Nanobody mutations against ribosomal silencing factor RsfS

Target, RsfS from Spirochaetota: MILTGGIVKTEIHEQARGCAKALSDGKGLEISIIDLTELGSWTDFFVVAGATSITHMRGLLRNLEEHAHLQGIAALRRPQLQEDDEWCLVDYGDFVVHIMSQGARQFYDLESLWHEGQIERLAE

Starting nanobody, numbered sequentially along the chain: QVKLQQSGGGLVQPGGSLRLSCAASESFTPFDFMGWYRQAPGNQRELVATINGQGYTAYADSVKGRFTISRDNAKNTVYLQMNNLEPGDTAVYYCNLTKIIRMGELEDYWGQGTQVTVSS

In silico complex, binder last:
């Protein structure tokens, strides 16, 4: 039987951090992890990273997918990135990765909708 | 697919108040958020206020203390109460619903726009 929820949360949290590290290795900007576990909904974490161009966004997605493959983490659906996309979402079930242009981050201000105590920022 | 119906707006004197409404055809999830954006002639559309599916709110600096976003869960409606209006608040106001859904999709919906004019 699965151990307590704290142990499962720790494993999912570490998977999210690993994906965040892969985005950092690709020079993703201002990478953060939003802890949603107290909501009790269909996902536990958002990982958020900025990209400087569509080319950079594709590179980040590639780094993320390579890392996830090596770790045995499967996306629920393969993302398809168009030339004019500003916001790429990759749903891994237990967490979701958001790769956003600088414009999309400013325009939607996604992170401002969460309490600071929910947000873990990666040291650069 | 989701319809956003805006109401409210109009002409008001400086210092006056208006209340904008935006009714959504679907209920929020915890990961969805609605926002009010505005666009004055010659300017780009800018964020005014947002509210997420749990009721947490955020505001642009230019409207803090004067504008209040709120919601009525029973009506799937979000409101923007605008007090102490200034001529610089003159713009078309747009309601936005951004849905983050399972399978990693983003759905982004906009209301039709509502003119707010603040003039003496």
């Amino acid at each position: 039987m699965i151990l307590t929820g704290g142990i499962v949360k720790t494993e999912i949290h570490e998977q999210a951090r690993g994906c965040a590290k892969a985005l950092s290795d690709g020079k993703g900007l201002e990478i953060s992890i939003i802890d949603l576990t107290e909501l009790g909904s269909w996902t536990d974490f958002f990982v958020v990273a900025g990209a400087t161009s569509i080319t950079h966004m594709r590179g980040l997605l590639r780094n993320l997918e390579e890392h996830a493959h090596l770790q045995g983490i499967a996306a629920l659906r393969r993302p398809q990135l168009q030339e004019d996309d500003e916001w790429c979402l990759v749903d891994y079930g237990d967490f979701v990765v958001h790769i956003m242009s600088q414009g999309a981050r400013q325009f939607y201000d996604l992170e401002s909708l969460w309490h600071e105590g929910q947000i873990e920022r990666l040291a650069e | 697919q989701v319809k956003l119906q805006q109401s409210g707006g109009g002409l008001v004197q400086p210092g006056g108040s208006l209340r904008l409404s935006c009714a959504a055809s679907e209920s929020f999830t915890p990961f969805d958020f609605m926002g009010w954006y505005r666009q004055a002639p010659g300017n780009q559309r800018e964020l005014v206020a947002t509210i997420n599916g749990q009721g947490y709110t955020a505001y642009a600096d230019s409207v803090k203390g004067r504008f209040t976003i709120s919601r009525d869960n029973a009506k799937n409606t979000v409101y923007l109460q605008m007090n102490n209006l200034e001529p610089g608040d003159t713009a078309v106001y747009y309601c936005n619903l951004t849905k983050i859904i399972r399978m990693g999709e983003l759905e982004d919906y906009w209301g039709q726009g509502t003119q707010v004019t603040v003039s003496s």

All structures and binding outcomes here are computed predictions, and none has been measured.

Mutant 1. F31L ranks higher than the starting nanobody and becomes the reference. In CDR1, the phenylalanine lies against target L36, L39, S41, W42, T43 and F46, while leucine keeps only S41, W42 and F46. Elsewhere, binder R102 gains a hydrogen bond to the target G93 backbone, and binder L106 loses target L89. A smaller hydrophobic side chain may fit this patch more comfortably, despite touching less of it.

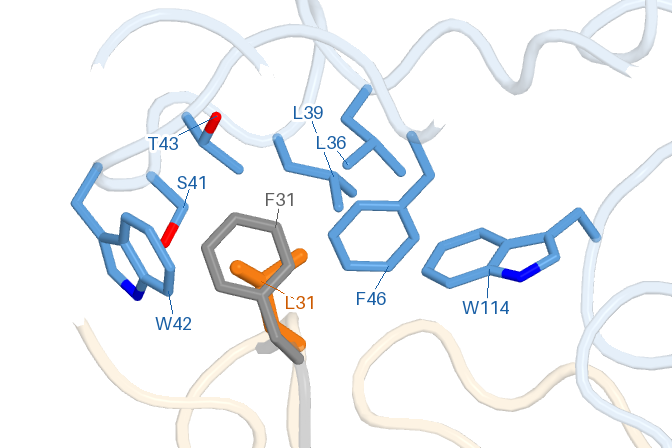
F31L near target S41, W42 and F46, with the old side chain gray, the new one orange and target residues blue. Dashes in these pictures mark polar contacts in a single prediction; the description keeps to bonds found in a majority of the models.

Mutant 2. F33H+T57W ranks far lower, and the nanobody can no longer be placed reliably on the target. In the reference, F33 in CDR1 rests on target L110 and L113, and T57 in CDR2 only grazes target S112 and L113. Histidine brings polarity to a hydrophobic contact and tryptophan adds considerable bulk, so either could be responsible.

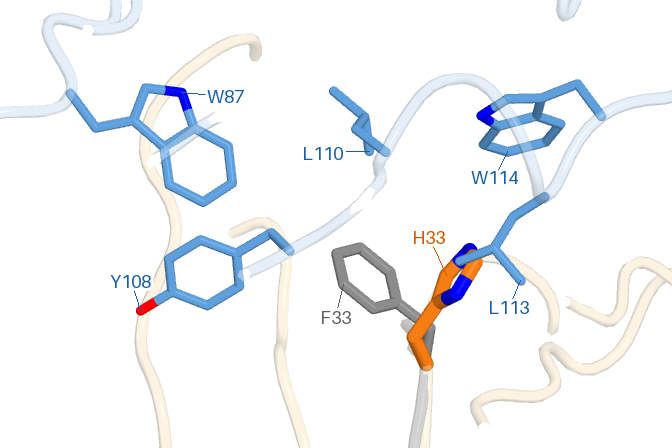
F33H, overlaid on the reference pose, near target W87, Y108, L110 and L113.

Mutant 3. F33N+G104E is predicted to impair binding severely, leaving no dependable model of the complex. Asparagine is a poor chemical match for the target leucines that F33 covers. In CDR3, glutamate replaces a glycine that skims target L89 and D91, where it could repel the aspartate or restrict the loop. The two effects cannot be separated.

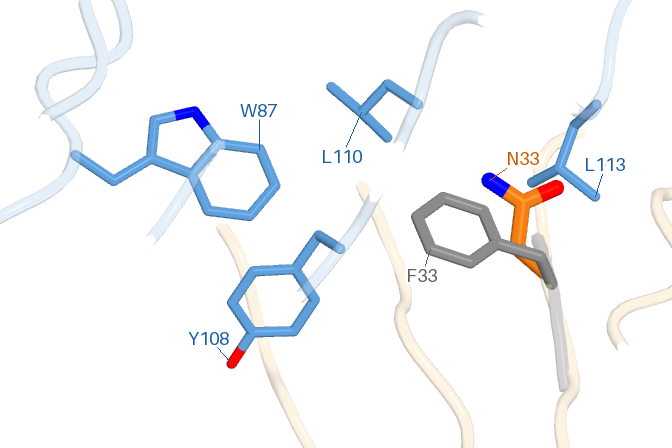
F33N near target W87, Y108, L110 and L113.

Mutant 4. F33L ranks about level with the reference and is not carried forward. Leucine keeps the contact with target L113 and gives up L110. This suggests that position 33 can do without an aromatic ring if it stays hydrophobic.

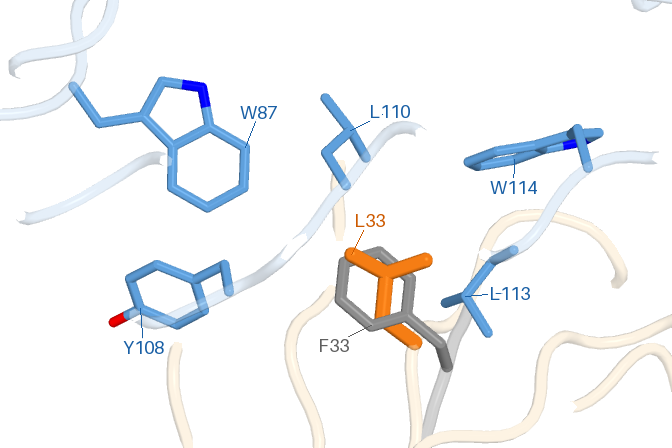
F33L near target W87, Y108, L110 and L113.

Mutant 5. Q54P+I100V ranks much lower, with the binding pose now uncertain. Q54 in CDR2 normally meets target L39 and W114, and I100 in CDR3 sits against target W42, F46 and H98. Proline could distort CDR2, and the shorter valine could underfill an aromatic patch, but neither mutation is tested alone.

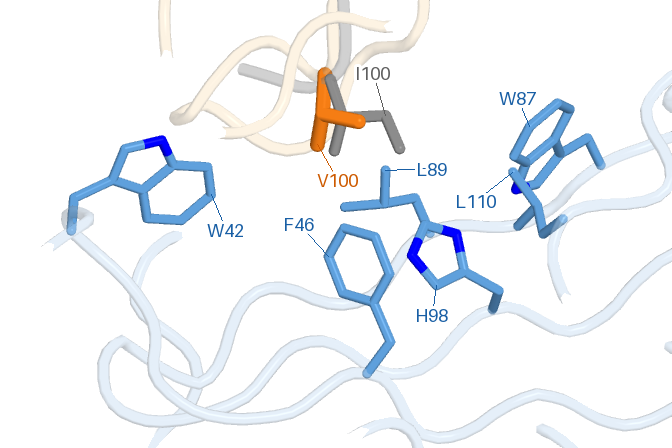
I100V near target W42, F46, W87, L89 and H98.

Mutant 6. E105Y is predicted to improve binding and joins F31L in the reference. The CDR3 glutamate forms a salt bridge with target R77. Tyrosine keeps contact with that arginine and hydrogen-bonds to it, while the backbone of binder G104 gains its own hydrogen bond to R77. An aromatic ring can lie favorably along an arginine side chain, which may more than repay the lost charge pair.

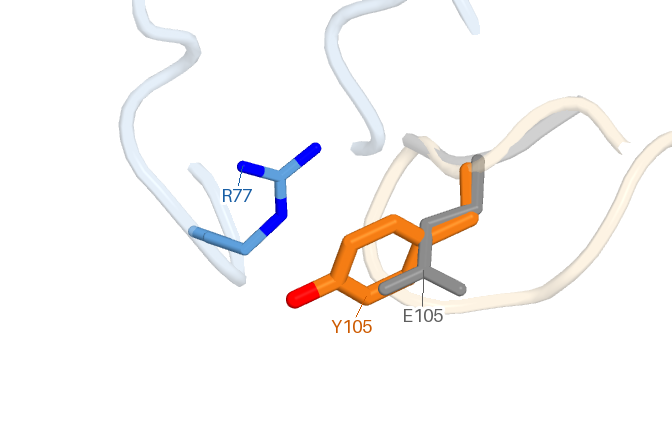
E105Y beside target R77.

Mutant 7. R102H ranks lower. This CDR3 arginine lies against target W42, forms a salt bridge with D91 and hydrogen-bonds to the G93 backbone. Histidine keeps W42 but offers D91 only a hydrogen bond and misses G93. The binder G104 backbone gains a bond to D91, while target R77 loses its side-chain contact with binder M103 and its hydrogen bond with Y105. Arginine's reach and charge both seem useful.

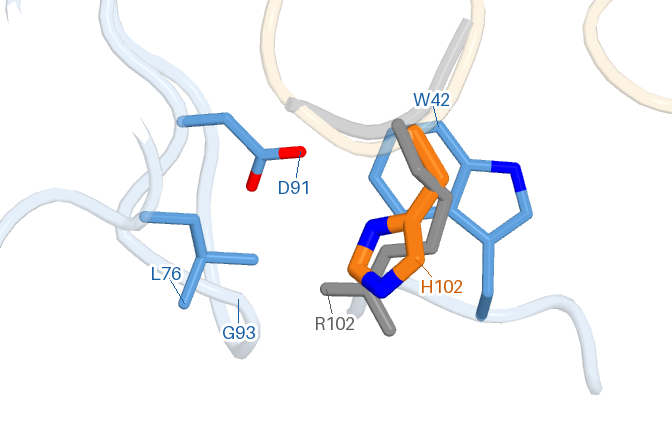
R102H near target W42, D91 and G93.

Mutant 8. With A58I, predicted binding falls sharply. The CDR2 alanine touches target S112, and isoleucine extends to D109 and L113 as well. Binder Y56 also picks up L113, but framework residues R45 and L47 lose target F107 and D109, respectively. The larger, branched side chain may wedge the framework away from the target.

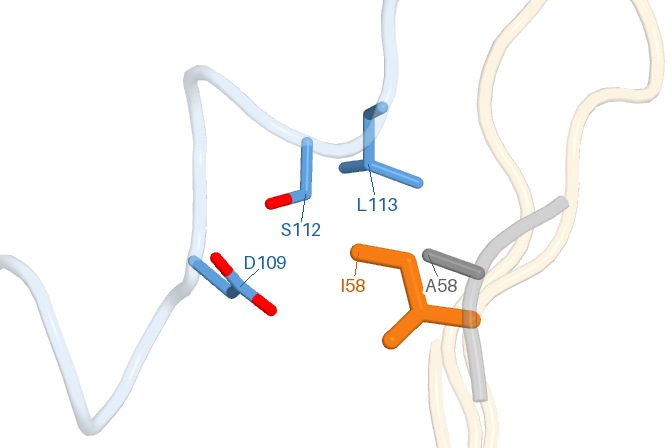
A58I near target D109, S112 and L113.

Mutant 9. M103G leaves the ranking essentially unchanged, so the reference keeps its methionine. Glycine gives up the side-chain contacts with target L76 and R77 but preserves the backbone hydrogen bonds to R77 and D91, and binder R102 now touches L76. The main chain appears to do the important work at this CDR3 position.

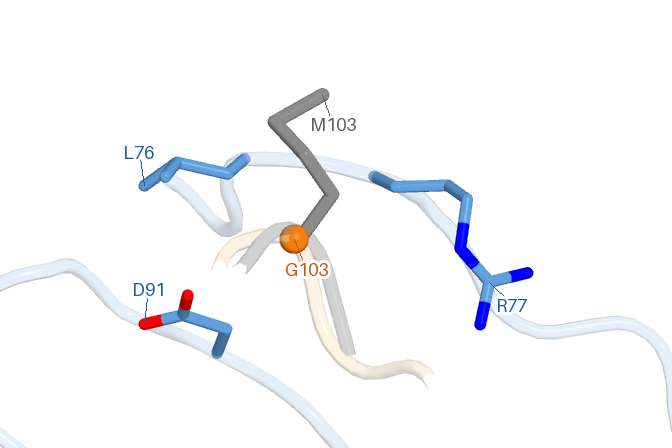
M103G near target L76, R77 and D91.

Mutant 10. N52A ranks far below the reference and yields no trustworthy pose. The CDR2 asparagine rests against target L113 and hydrogen-bonds to its backbone. Alanine has no polar side chain to make that bond, so the result points to N52 as an anchor for the loop.

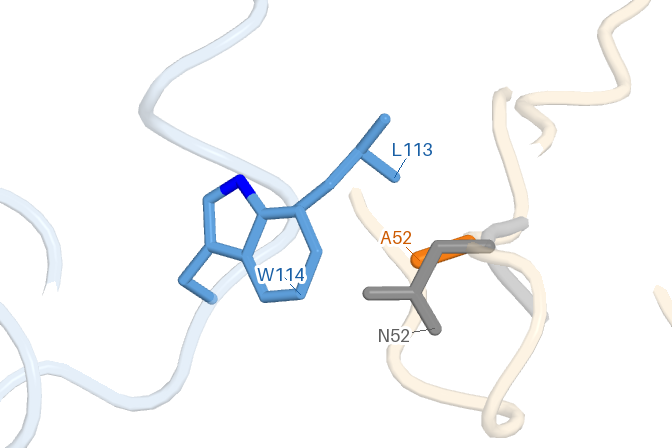
N52A, overlaid on the reference pose, near target L113 and W114.

Mutant 11. R102G is predicted to impair binding strongly. Glycine only brushes target W42 and D91, losing both the salt bridge and the bond to G93. As with histidine, the binder G104 backbone gains a bond to D91, while binder M103 and Y105 loosen their hold on target R77. The steeper fall may reflect the loss of the W42 packing and side-chain bond to D91 that histidine still supplies.

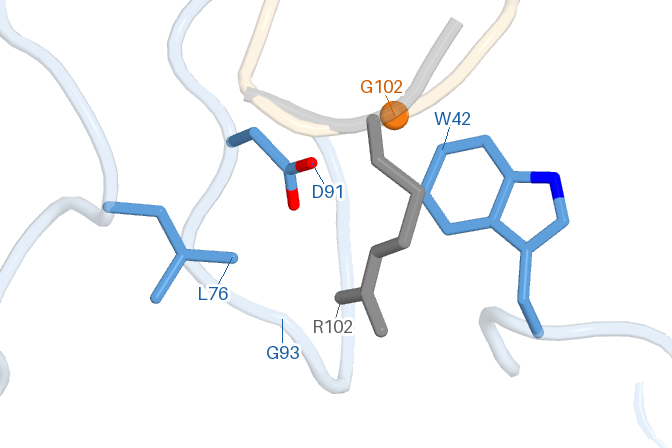
R102G near target W42, D91 and G93.

Mutant 12. T98N ranks lower than the reference. Threonine, at the base of CDR3, sits against target W87, whereas asparagine touches target Y108 instead. Binder D108 loses its packing against that tyrosine, and binder I100 gains target L89. Threonine's methyl group probably suits the tryptophan ring better than a polar amide does.

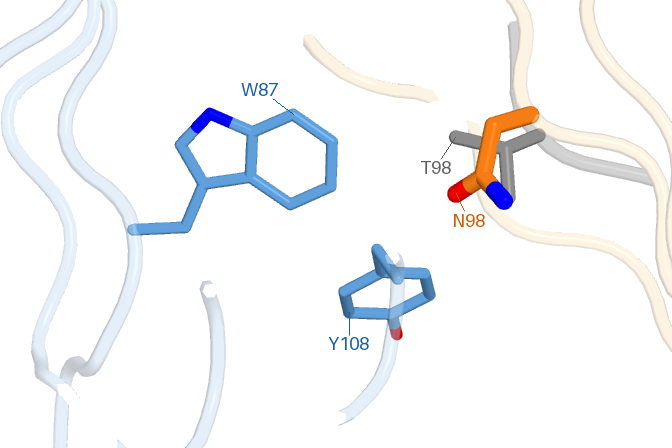
T98N near target W87 and Y108.

Mutant 13. Predicted binding weakens with M103S. Like glycine, serine keeps the backbone hydrogen bonds to target R77 and D91 and loses methionine's side-chain contacts with L76 and R77. Binder R102 gains contact with target L76 and a bond to the W42 backbone. These contacts do not explain why serine fares worse than glycine.

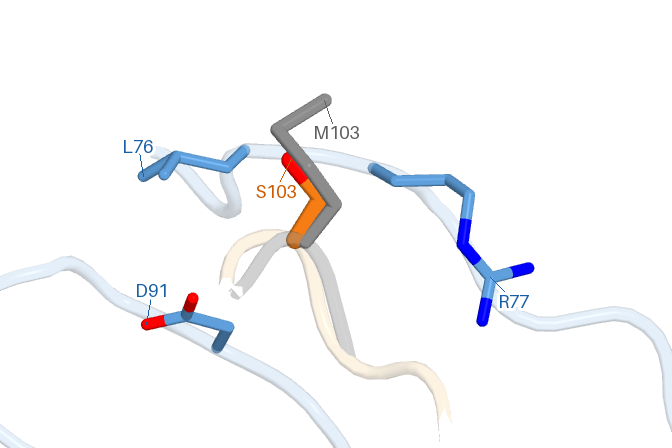
M103S near target L76, R77 and D91.

Mutant 14. I51T drops far down the ranking, and its position on the target is unresolved. The isoleucine makes only glancing contact with target L113, too little to explain the result. This residue usually points into the nanobody core, so a smaller, polar replacement may unsettle CDR2 and the neighboring N52.

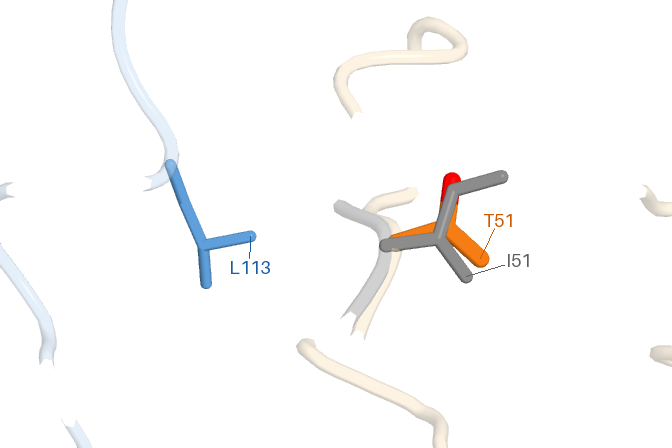
I51T, overlaid on the reference pose, near target L113.

Mutant 15. F33R is predicted to impair binding greatly, and no convincing complex emerges. In the current reference, F33 contacts target W87, L110 and L113. Arginine would place a charge on this hydrophobic surface. Since leucine is tolerated, the likely requirement is a nonpolar side chain, which also fits the paired mutants carrying histidine and asparagine.

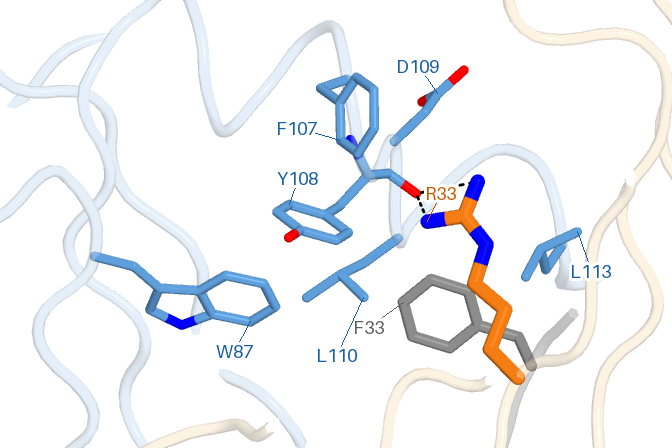
F33R near target W87, Y108, L110 and L113.

Mutant 16. M103G+L106R ranks higher, and both mutations enter the reference. G103 retains the backbone bonds to target R77 and D91. In CDR3, L106 touches target W87, whereas arginine lies along both W87 and L89 and hydrogen-bonds to Y108. Binder I100 also gains W87 and L89, although L31 loses target F46 and Y105 loses its hydrogen bond to R77. M103G alone is neutral on the same reference, so L106R probably drives the gain, though it may depend on the glycine. Arginine's long stem can cover hydrophobic surface while its tip reaches a polar partner.

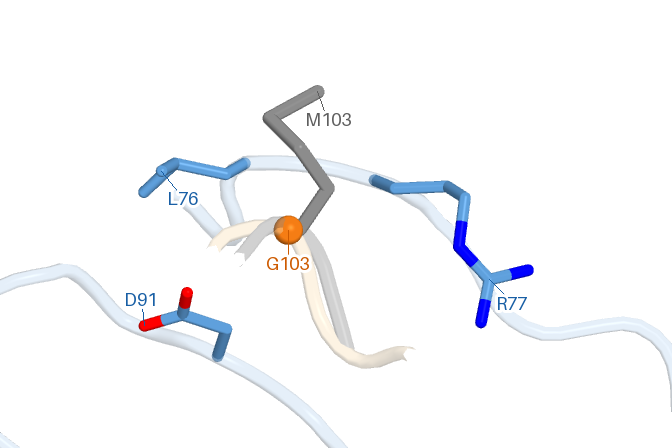
M103G near target L76, R77 and D91.

Mutant 17. P30W ranks far lower. The CDR1 proline touches target L39, and tryptophan spreads onto L36, G40 and S41 too. Binder R102 gains contact and a hydrogen bond with target G93, but framework L47 loses target D109. The added contacts do not account for the fall, which may come from losing proline's rigidity or from bulk that shifts the nanobody.

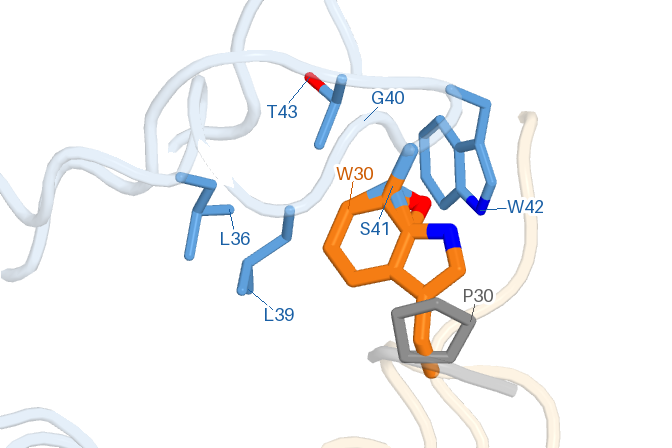
P30W near target L36, L39, G40 and S41.

The best design is mutant 16, carrying F31L+M103G+E105Y+L106R. It ranks far above the starting nanobody, and its interface is modelled with confidence.

Final sequence: QVKLQQSGGGLVQPGGSLRLSCAASESFTPLDFMGWYRQAPGNQRELVATINGQGYTAYADSVKGRFTISRDNAKNTVYLQMNNLEPGDTAVYYCNLTKIIRGGYREDYWGQGTQVTVSS

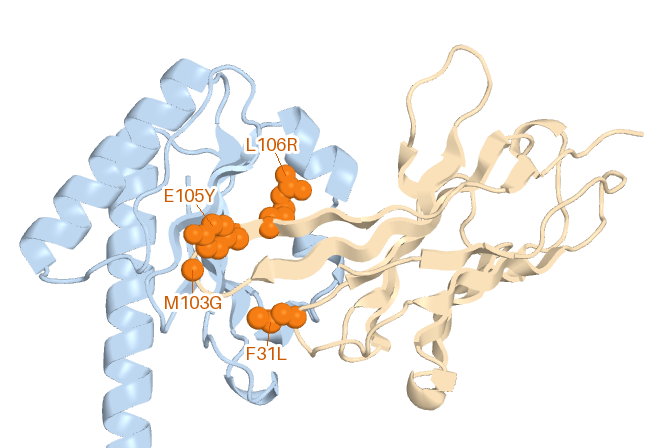
The final complex, with the target pale blue, the nanobody pale orange and side chains that differ from the start shown as orange spheres.

On target L110 and L113, the predictions favor a hydrophobic residue at binder position 33, either phenylalanine or leucine. They also favor N52 bonding to the L113 backbone, isoleucine at 51 beside it, and a small alanine at 58 against target S112. Framework Y37, R45 and W110 meet target F107, and L47 meets D109, although these binder positions are untested. Near target L39, S41 and W42, proline at 30 and leucine at 31 are preferred to the aromatics compared with them.

In CDR3, the predictions favor T98 on target W87, with I100 covering the surface around W42, F46, W87 and L89. Arginine is preferred at 102 against target W42, and probably at 106, where it reaches target Y108 alongside binder D108. Target R77 is best served by tyrosine at 105 and the backbone of 103 and 104, with glycine or methionine at 103 preferred to serine. The changes to avoid are charge and probably polarity at 33, removal of the amide at 52, polar replacements at 51 and 98, shorter side chains at 102, and bulk at 30 or 58, even when that bulk adds contacts.